Scientist: The target is a BolA family protein, with this sequence: MPMQADEIEALLRESFPNAQIVVEGDDGVHMSAMVVDESFRGKNRVQQQRAVYAALKGKMDGPAGELHALALTTKAP

The starting design is a 76-residue minibinder: SEEEIEEMNEAVRYDRANNEKFLKRAKEAMAELDLDSEEGRKRFAYLEKNYENTEENLREIEEVQRQLDALEAALR

Where do they meet?

Colleague: Two binder helices lie across the target. They cover a helical stretch carrying target R45, V46, Q49 and Y53, strand residues including E24, S32 and A71 to T73, and loops bearing H30, D61 and H68. All structures here are predicted, and every effect on binding comes from a computed interface score rather than a measurement.

Scientist: What does V64→L do, in the binder's second helix?

Colleague: The modelled interface deteriorates sharply. V64 rests against target N44 and V46, whereas leucine keeps only V46, and nearby binder I61 loses its own contact with V46. The longer side chain may fit this corner poorly.

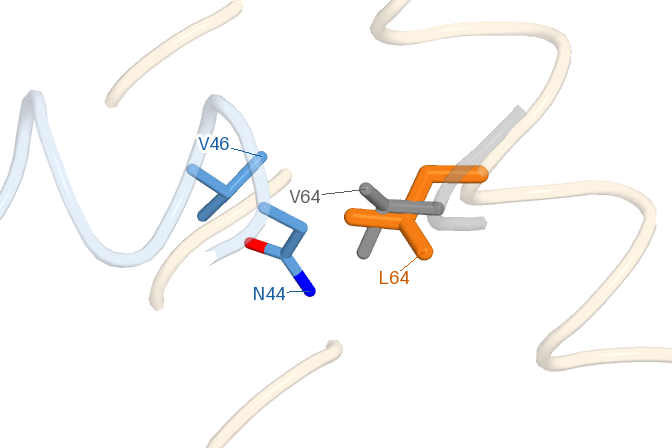
V64→L beside target N44 and V46, with the old side chain in gray, the new one in orange and target residues in blue. Dashes in these pictures mark polar contacts in a single prediction; the description keeps to bonds found in a majority of the models.

Scientist: And N19→Q, R43→A and V64→A together?

Colleague: Predicted binding falls far below that of the starting design. In the first helix, binder position 19 trades its hydrogen bond with target Q49 for one to the L70 backbone. The alanines give up target N44 and a faint contact with D26 and D27, while binder N53 loses its bonds to target L72 and T73. No single edit can be blamed.

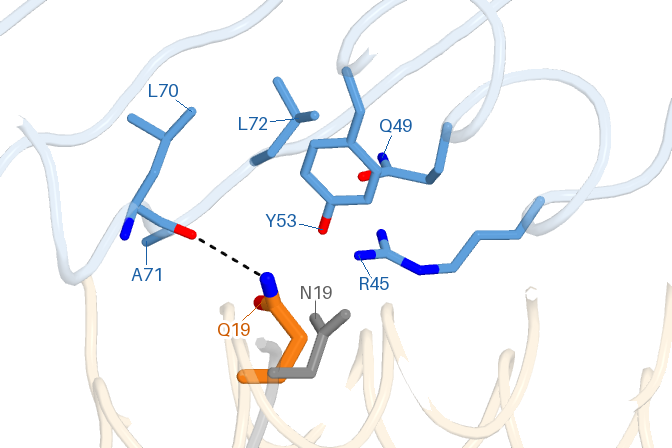
N19→Q among target R45, Q49, Y53 and L70 to L72.

Scientist: How about Y14→R, Y46→W and V64→I?

Colleague: That design is far inferior by the score. Binder Y46, in the second helix, hydrogen-bonds to the target backbone at E24, H30 and S32. Tryptophan lies over this patch but, lacking the hydroxyl, bonds only to E24. Arginine at 14 forms a salt bridge with target D61, and isoleucine keeps valine's partners.

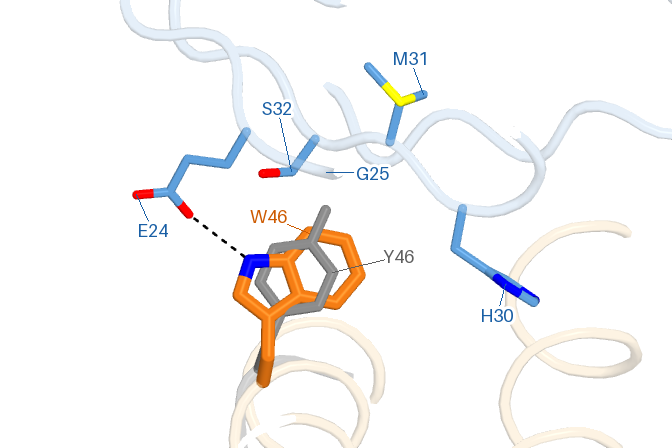
Y46→W with target E24, G25, H30, M31 and S32.

Scientist: What comes of V12→A, N50→D and E56→K?

Colleague: They are predicted to weaken binding greatly. Alanine still reaches target V46, but aspartate loses the contact that binder N50 makes with target A71, and lysine finds no lasting partner. An unpaired charge at position 50 could be costly, though that edit is not isolated.

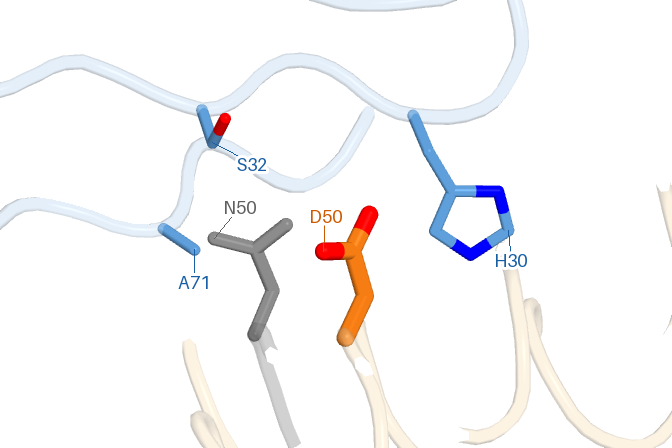
N50→D near target H30, S32 and A71.

Scientist: What about L47→F, E56→R and E60→M, all in the second helix?

Colleague: Predicted binding is much reduced, so the starting design stays. Positions 47 and 60 still lie against target H30 and R45 respectively, but binder D15 and N18 lose their packing against target Y53. Replacing two acidic residues near target R45, one with a positive charge, may be unfavorable.

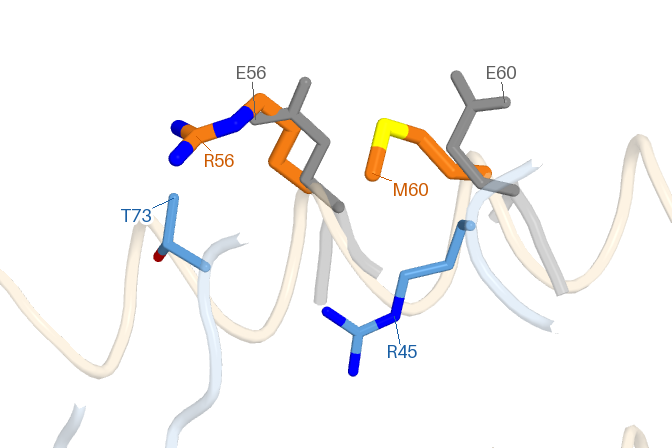
E60→M and E56→R with target R45 and T73.

Scientist: And R25→L alone, in the first helix?

Colleague: The modelled interface improves, making this the best design so far. The backbone hydrogen bond to target H30 persists, and binder N57 loses its bond to target R45, so the contacts offer no clear explanation. L25 is carried forward.

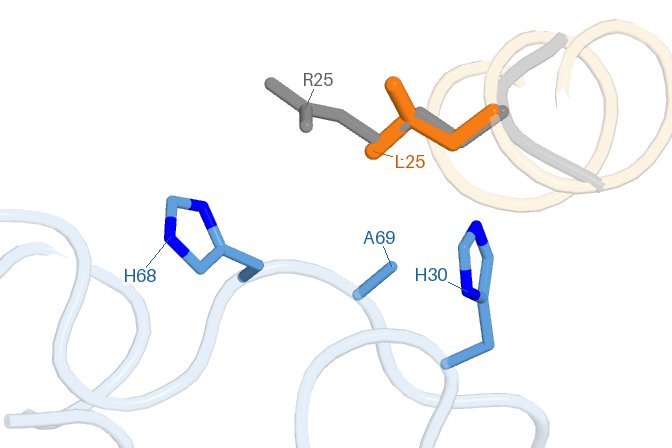
R25→L beside target H30, H68 and A69.

Scientist: On that design, what does R43→K do?

Colleague: Predicted binding is essentially unchanged. This second-helix position swaps a salt bridge with target D26 for one with D27, suggesting that either positive side chain suits the acidic loop. The best design so far keeps R43.

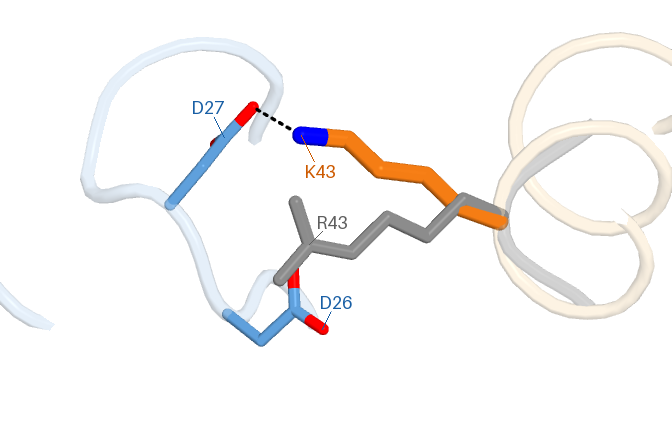
R43→K with target D26 and D27.

Scientist: How do M8→L, L25→Y and N57→M fare?

Colleague: They are expected to reduce affinity substantially. Binder M8 covers target V46 and Q47, which leucine no longer holds. Methionine at 57 lies against target R45 but loses the hydrogen bond to the L72 backbone. Tyrosine meets target H30 while binder F22 loses it, perhaps through competition for space.

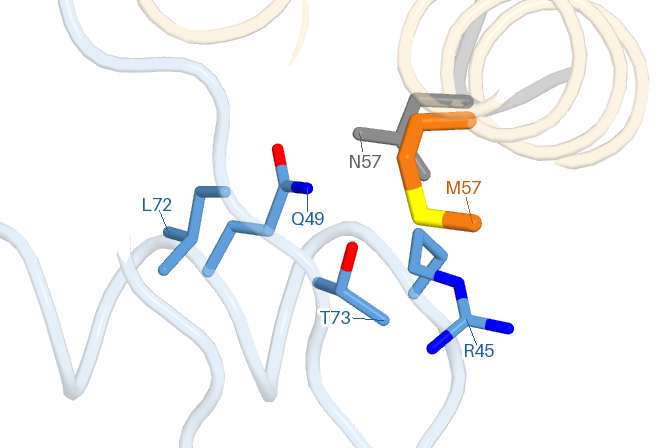
N57→M among target R45, Q49, L72 and T73.

Scientist: And A29→N, R43→K and L47→D?

Colleague: The modelled interface deteriorates. Asparagine settles against target H30, and aspartate replaces leucine's nonpolar contact there with a hydrogen bond. However, binder L25 loses its backbone bond to H30, and lysine has no stable partner this time. More polar surroundings may not suit that histidine.

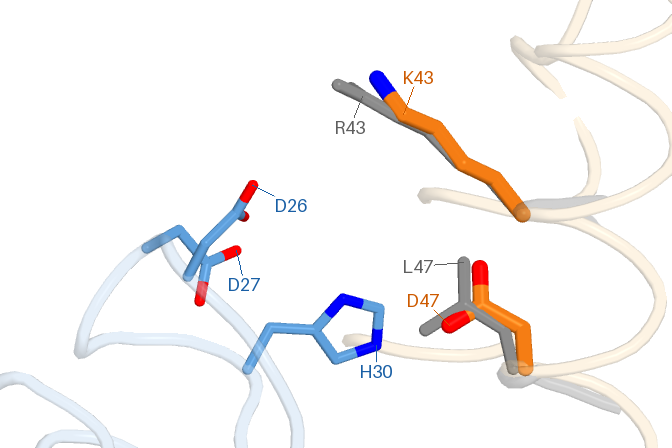
R43→K and L47→D with target D26, D27 and H30.

Scientist: What about A11→G, Y14→H and D15→N, in the first helix?

Colleague: By the score, this is inferior to the best design so far. Histidine stays against target Y53 but loses the bond to D61. Position 15 exchanges its hydrogen bond with target Y53 for one to the V46 backbone. Glycine, like alanine, only grazes the target, though it may make the helix less stable.

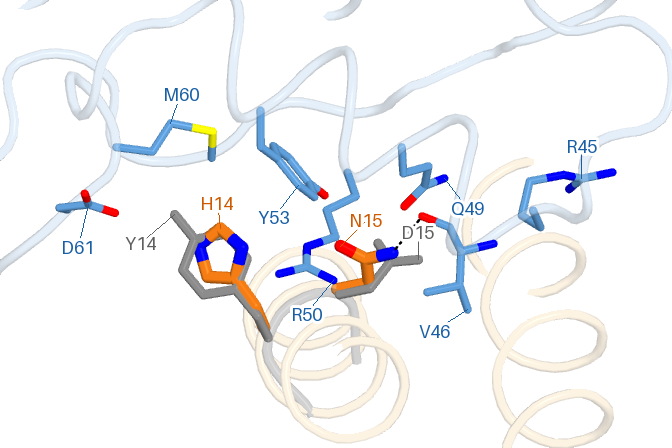
D15→N and Y14→H with target residues including V46, Q49, Y53 and D61.

Scientist: What happens with L25→A, I61→V and V64→T?

Colleague: Predicted binding is reduced. Alanine keeps the backbone bond to target H30, and positions 61 and 64 both still touch target V46, but threonine loses N44. Smaller or more polar side chains plausibly cover the nonpolar V46 less well, although the edit at 25 may also contribute.

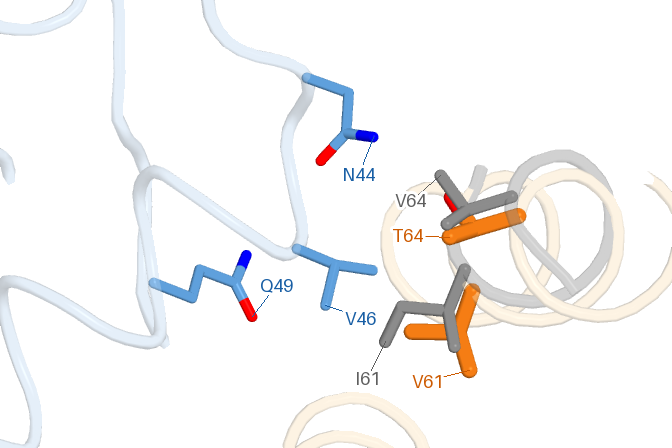
V64→T and I61→V beside target N44, V46 and Q49.

Scientist: And Y14→R and Y46→W with N53→I?

Colleague: That combination is predicted to weaken binding. Isoleucine cannot make the side-chain hydrogen bonds that binder N53 offers target T73 and the L72 backbone. Tryptophan again lacks tyrosine's bonds to the target backbone, and arginine only brushes target Y53 and D61.

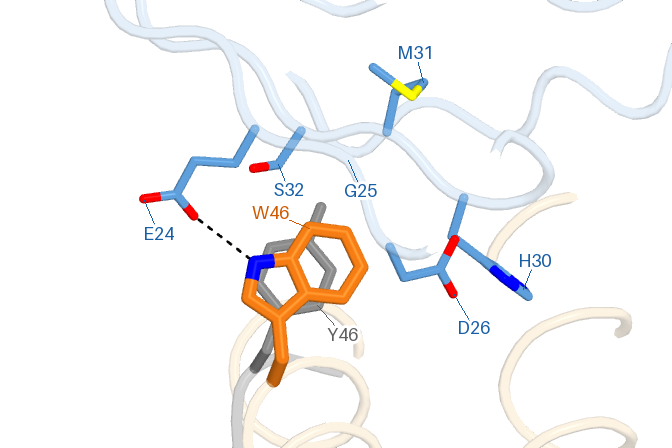
Y46→W with target E24 to D26 and H30 to S32.

Scientist: What does Y14→R do by itself?

Colleague: It is expected to reduce affinity. Binder Y14 both rests on target Y53 and hydrogen-bonds to D61. Arginine makes a salt bridge with D61 but here loses Y53, which suggests that a charge pair does not make up for the aromatic ring.

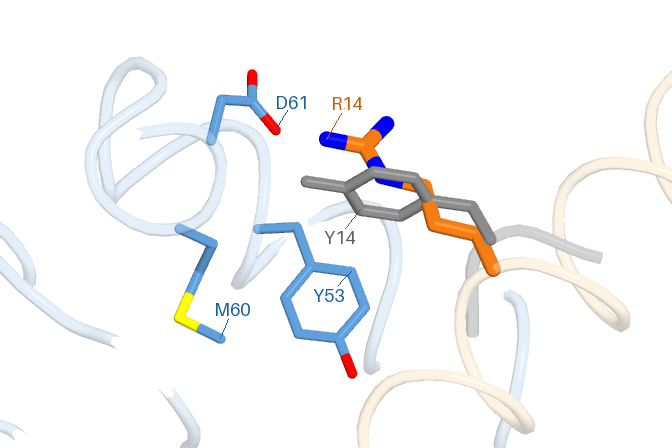
Y14→R near target Y53, M60 and D61.

Scientist: How about E7→P, Y14→I and A26→V?

Colleague: The modelled interface deteriorates severely. Isoleucine keeps target Y53 but cannot hydrogen-bond to D61, and binder N19 loses its bond to target Q49. Positions 7 and 26 remain at the fringe of the interface. Proline might disturb the first helix, but its share is unknown.

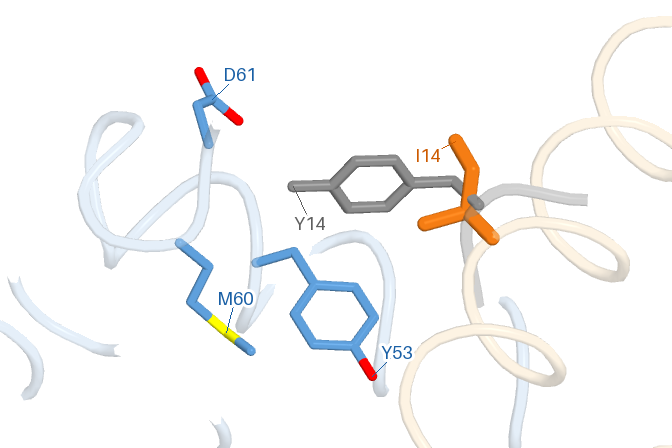
Y14→I near target Y53, M60 and D61.

Scientist: And E4→A, K21→R and R43→K?

Colleague: Predicted binding is improved, and all three edits join L25 in the best design so far. Arginine at 21 keeps the hydrogen bond to the target H68 backbone and also lies against that residue. Lysine moves the salt bridge from target D26 to D27, while position 4 has no consistent contact either way. Binder N18 gains bonds to target Y53 and the L70 backbone, and binder L25 reaches target V29. The edits' contributions cannot be separated, though R43→K alone makes little difference on the earlier design.

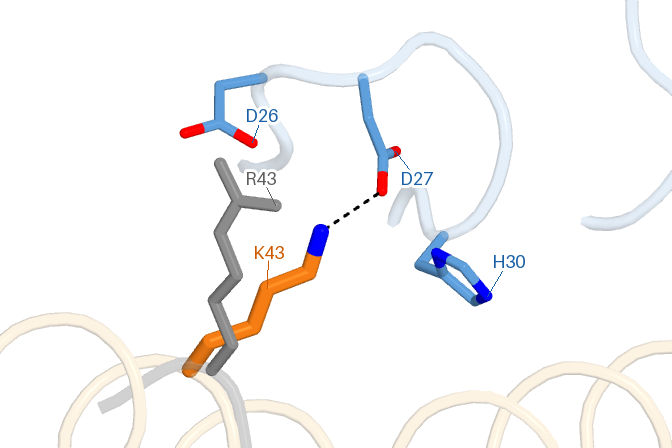
R43→K with target D26, D27 and H30.

Scientist: From there, what does Y46→W do alone?

Colleague: The design is inferior by the score. Tryptophan adds contact with target G25 and M31 and bonds to E24, but gives up the hydrogen bonds to S32 and the surrounding backbone. Tyrosine's hydroxyl appears to be worth more here than a larger ring.

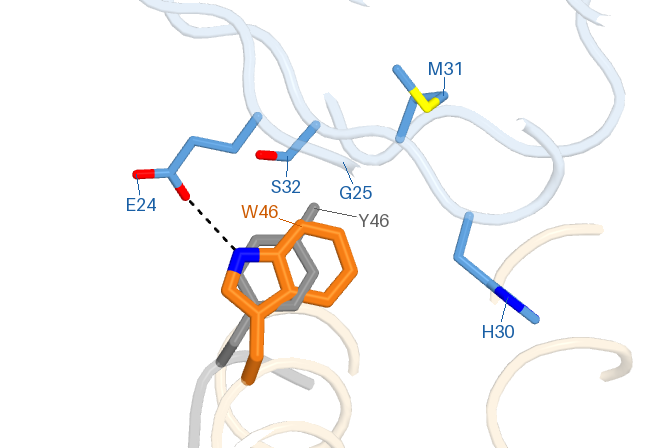
Y46→W beside target E24, G25, H30, M31 and S32.

Scientist: What about N18→Y?

Colleague: It is predicted to weaken binding. Tyrosine keeps the bond to the target L70 backbone and adds packing there, but loses the hydrogen bond to target Y53. Binder E60 also loses its salt bridge with target R45. The compact amide seems the better fit.

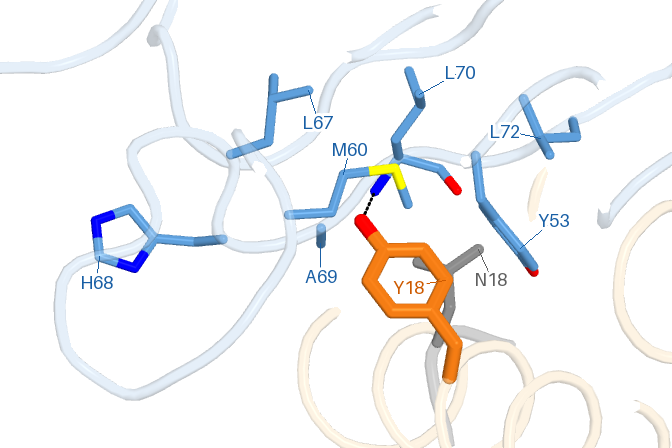
N18→Y among target residues including Y53, M60 and L70.

Scientist: And N19→D?

Colleague: The modelled interface deteriorates. Binder N19 hydrogen-bonds to target Q49, whereas aspartate holds no steady contact, and binder D15 and N57 bond to Q49 instead. Since the shape hardly changes, the likely cause is the added charge or the missing hydrogen-bond donor.

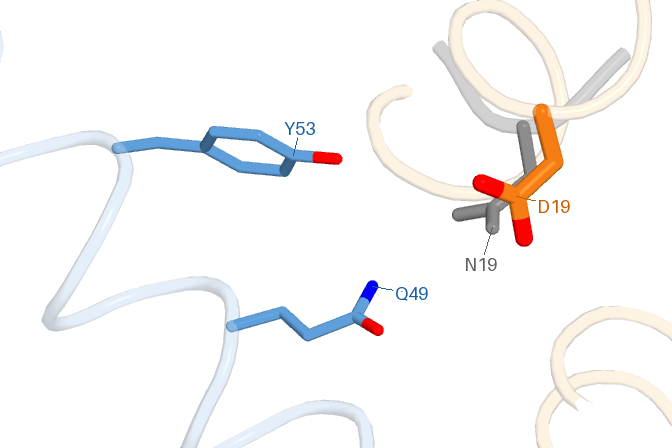
N19→D with target Q49 and Y53.

Scientist: Which design is best overall?

Colleague: The one carrying E4→A, K21→R, R25→L and R43→K. It is superior to the start by the score, and its interface is predicted with confidence. Its sequence is: SEEAIEEMNEAVRYDRANNERFLKLAKEAMAELDLDSEEGRKKFAYLEKNYENTEENLREIEEVQRQLDALEAALR

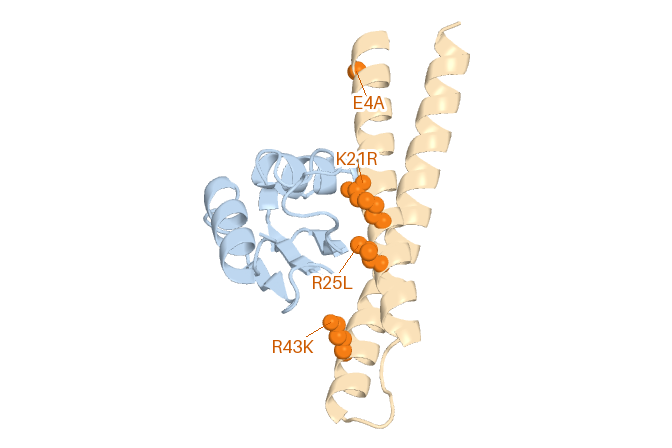
The final complex, with the target in pale blue, the binder in pale orange and side chains that differ from the start as orange spheres.

Scientist: So what does this target want from a binder?

Colleague: The predictions favor well-placed hydrogen bonds alongside close packing. Single edits give the clearest evidence. They support tyrosine at binder position 14, spanning target Y53 and D61, and tyrosine at 46, bonding to the target backbone at E24, H30 and S32. They also support asparagine at 18, facing target Y53 and L70, asparagine at 19, facing target Q49, and leucine over arginine at 25.

Grouped edits give less certain guidance. They favor nonpolar binder M8, V12, I61 and V64 around target V46, binder L47 against target H30, and binder N50, N53 and N57 along the target strand from A71 to T73. The best design also sets arginine at 21 against target H68 and a positive side chain at 43 by the target's acidic loop.

The predictions argue against enlarging positions 18, 46 or 64, and against making 14 positive or 19 negative. More tentatively, they discourage removing acidic residues near target R45 and putting glycine or proline in the first helix. At 18 and 46, they favor keeping the existing hydrogen bonds over touching more of the target.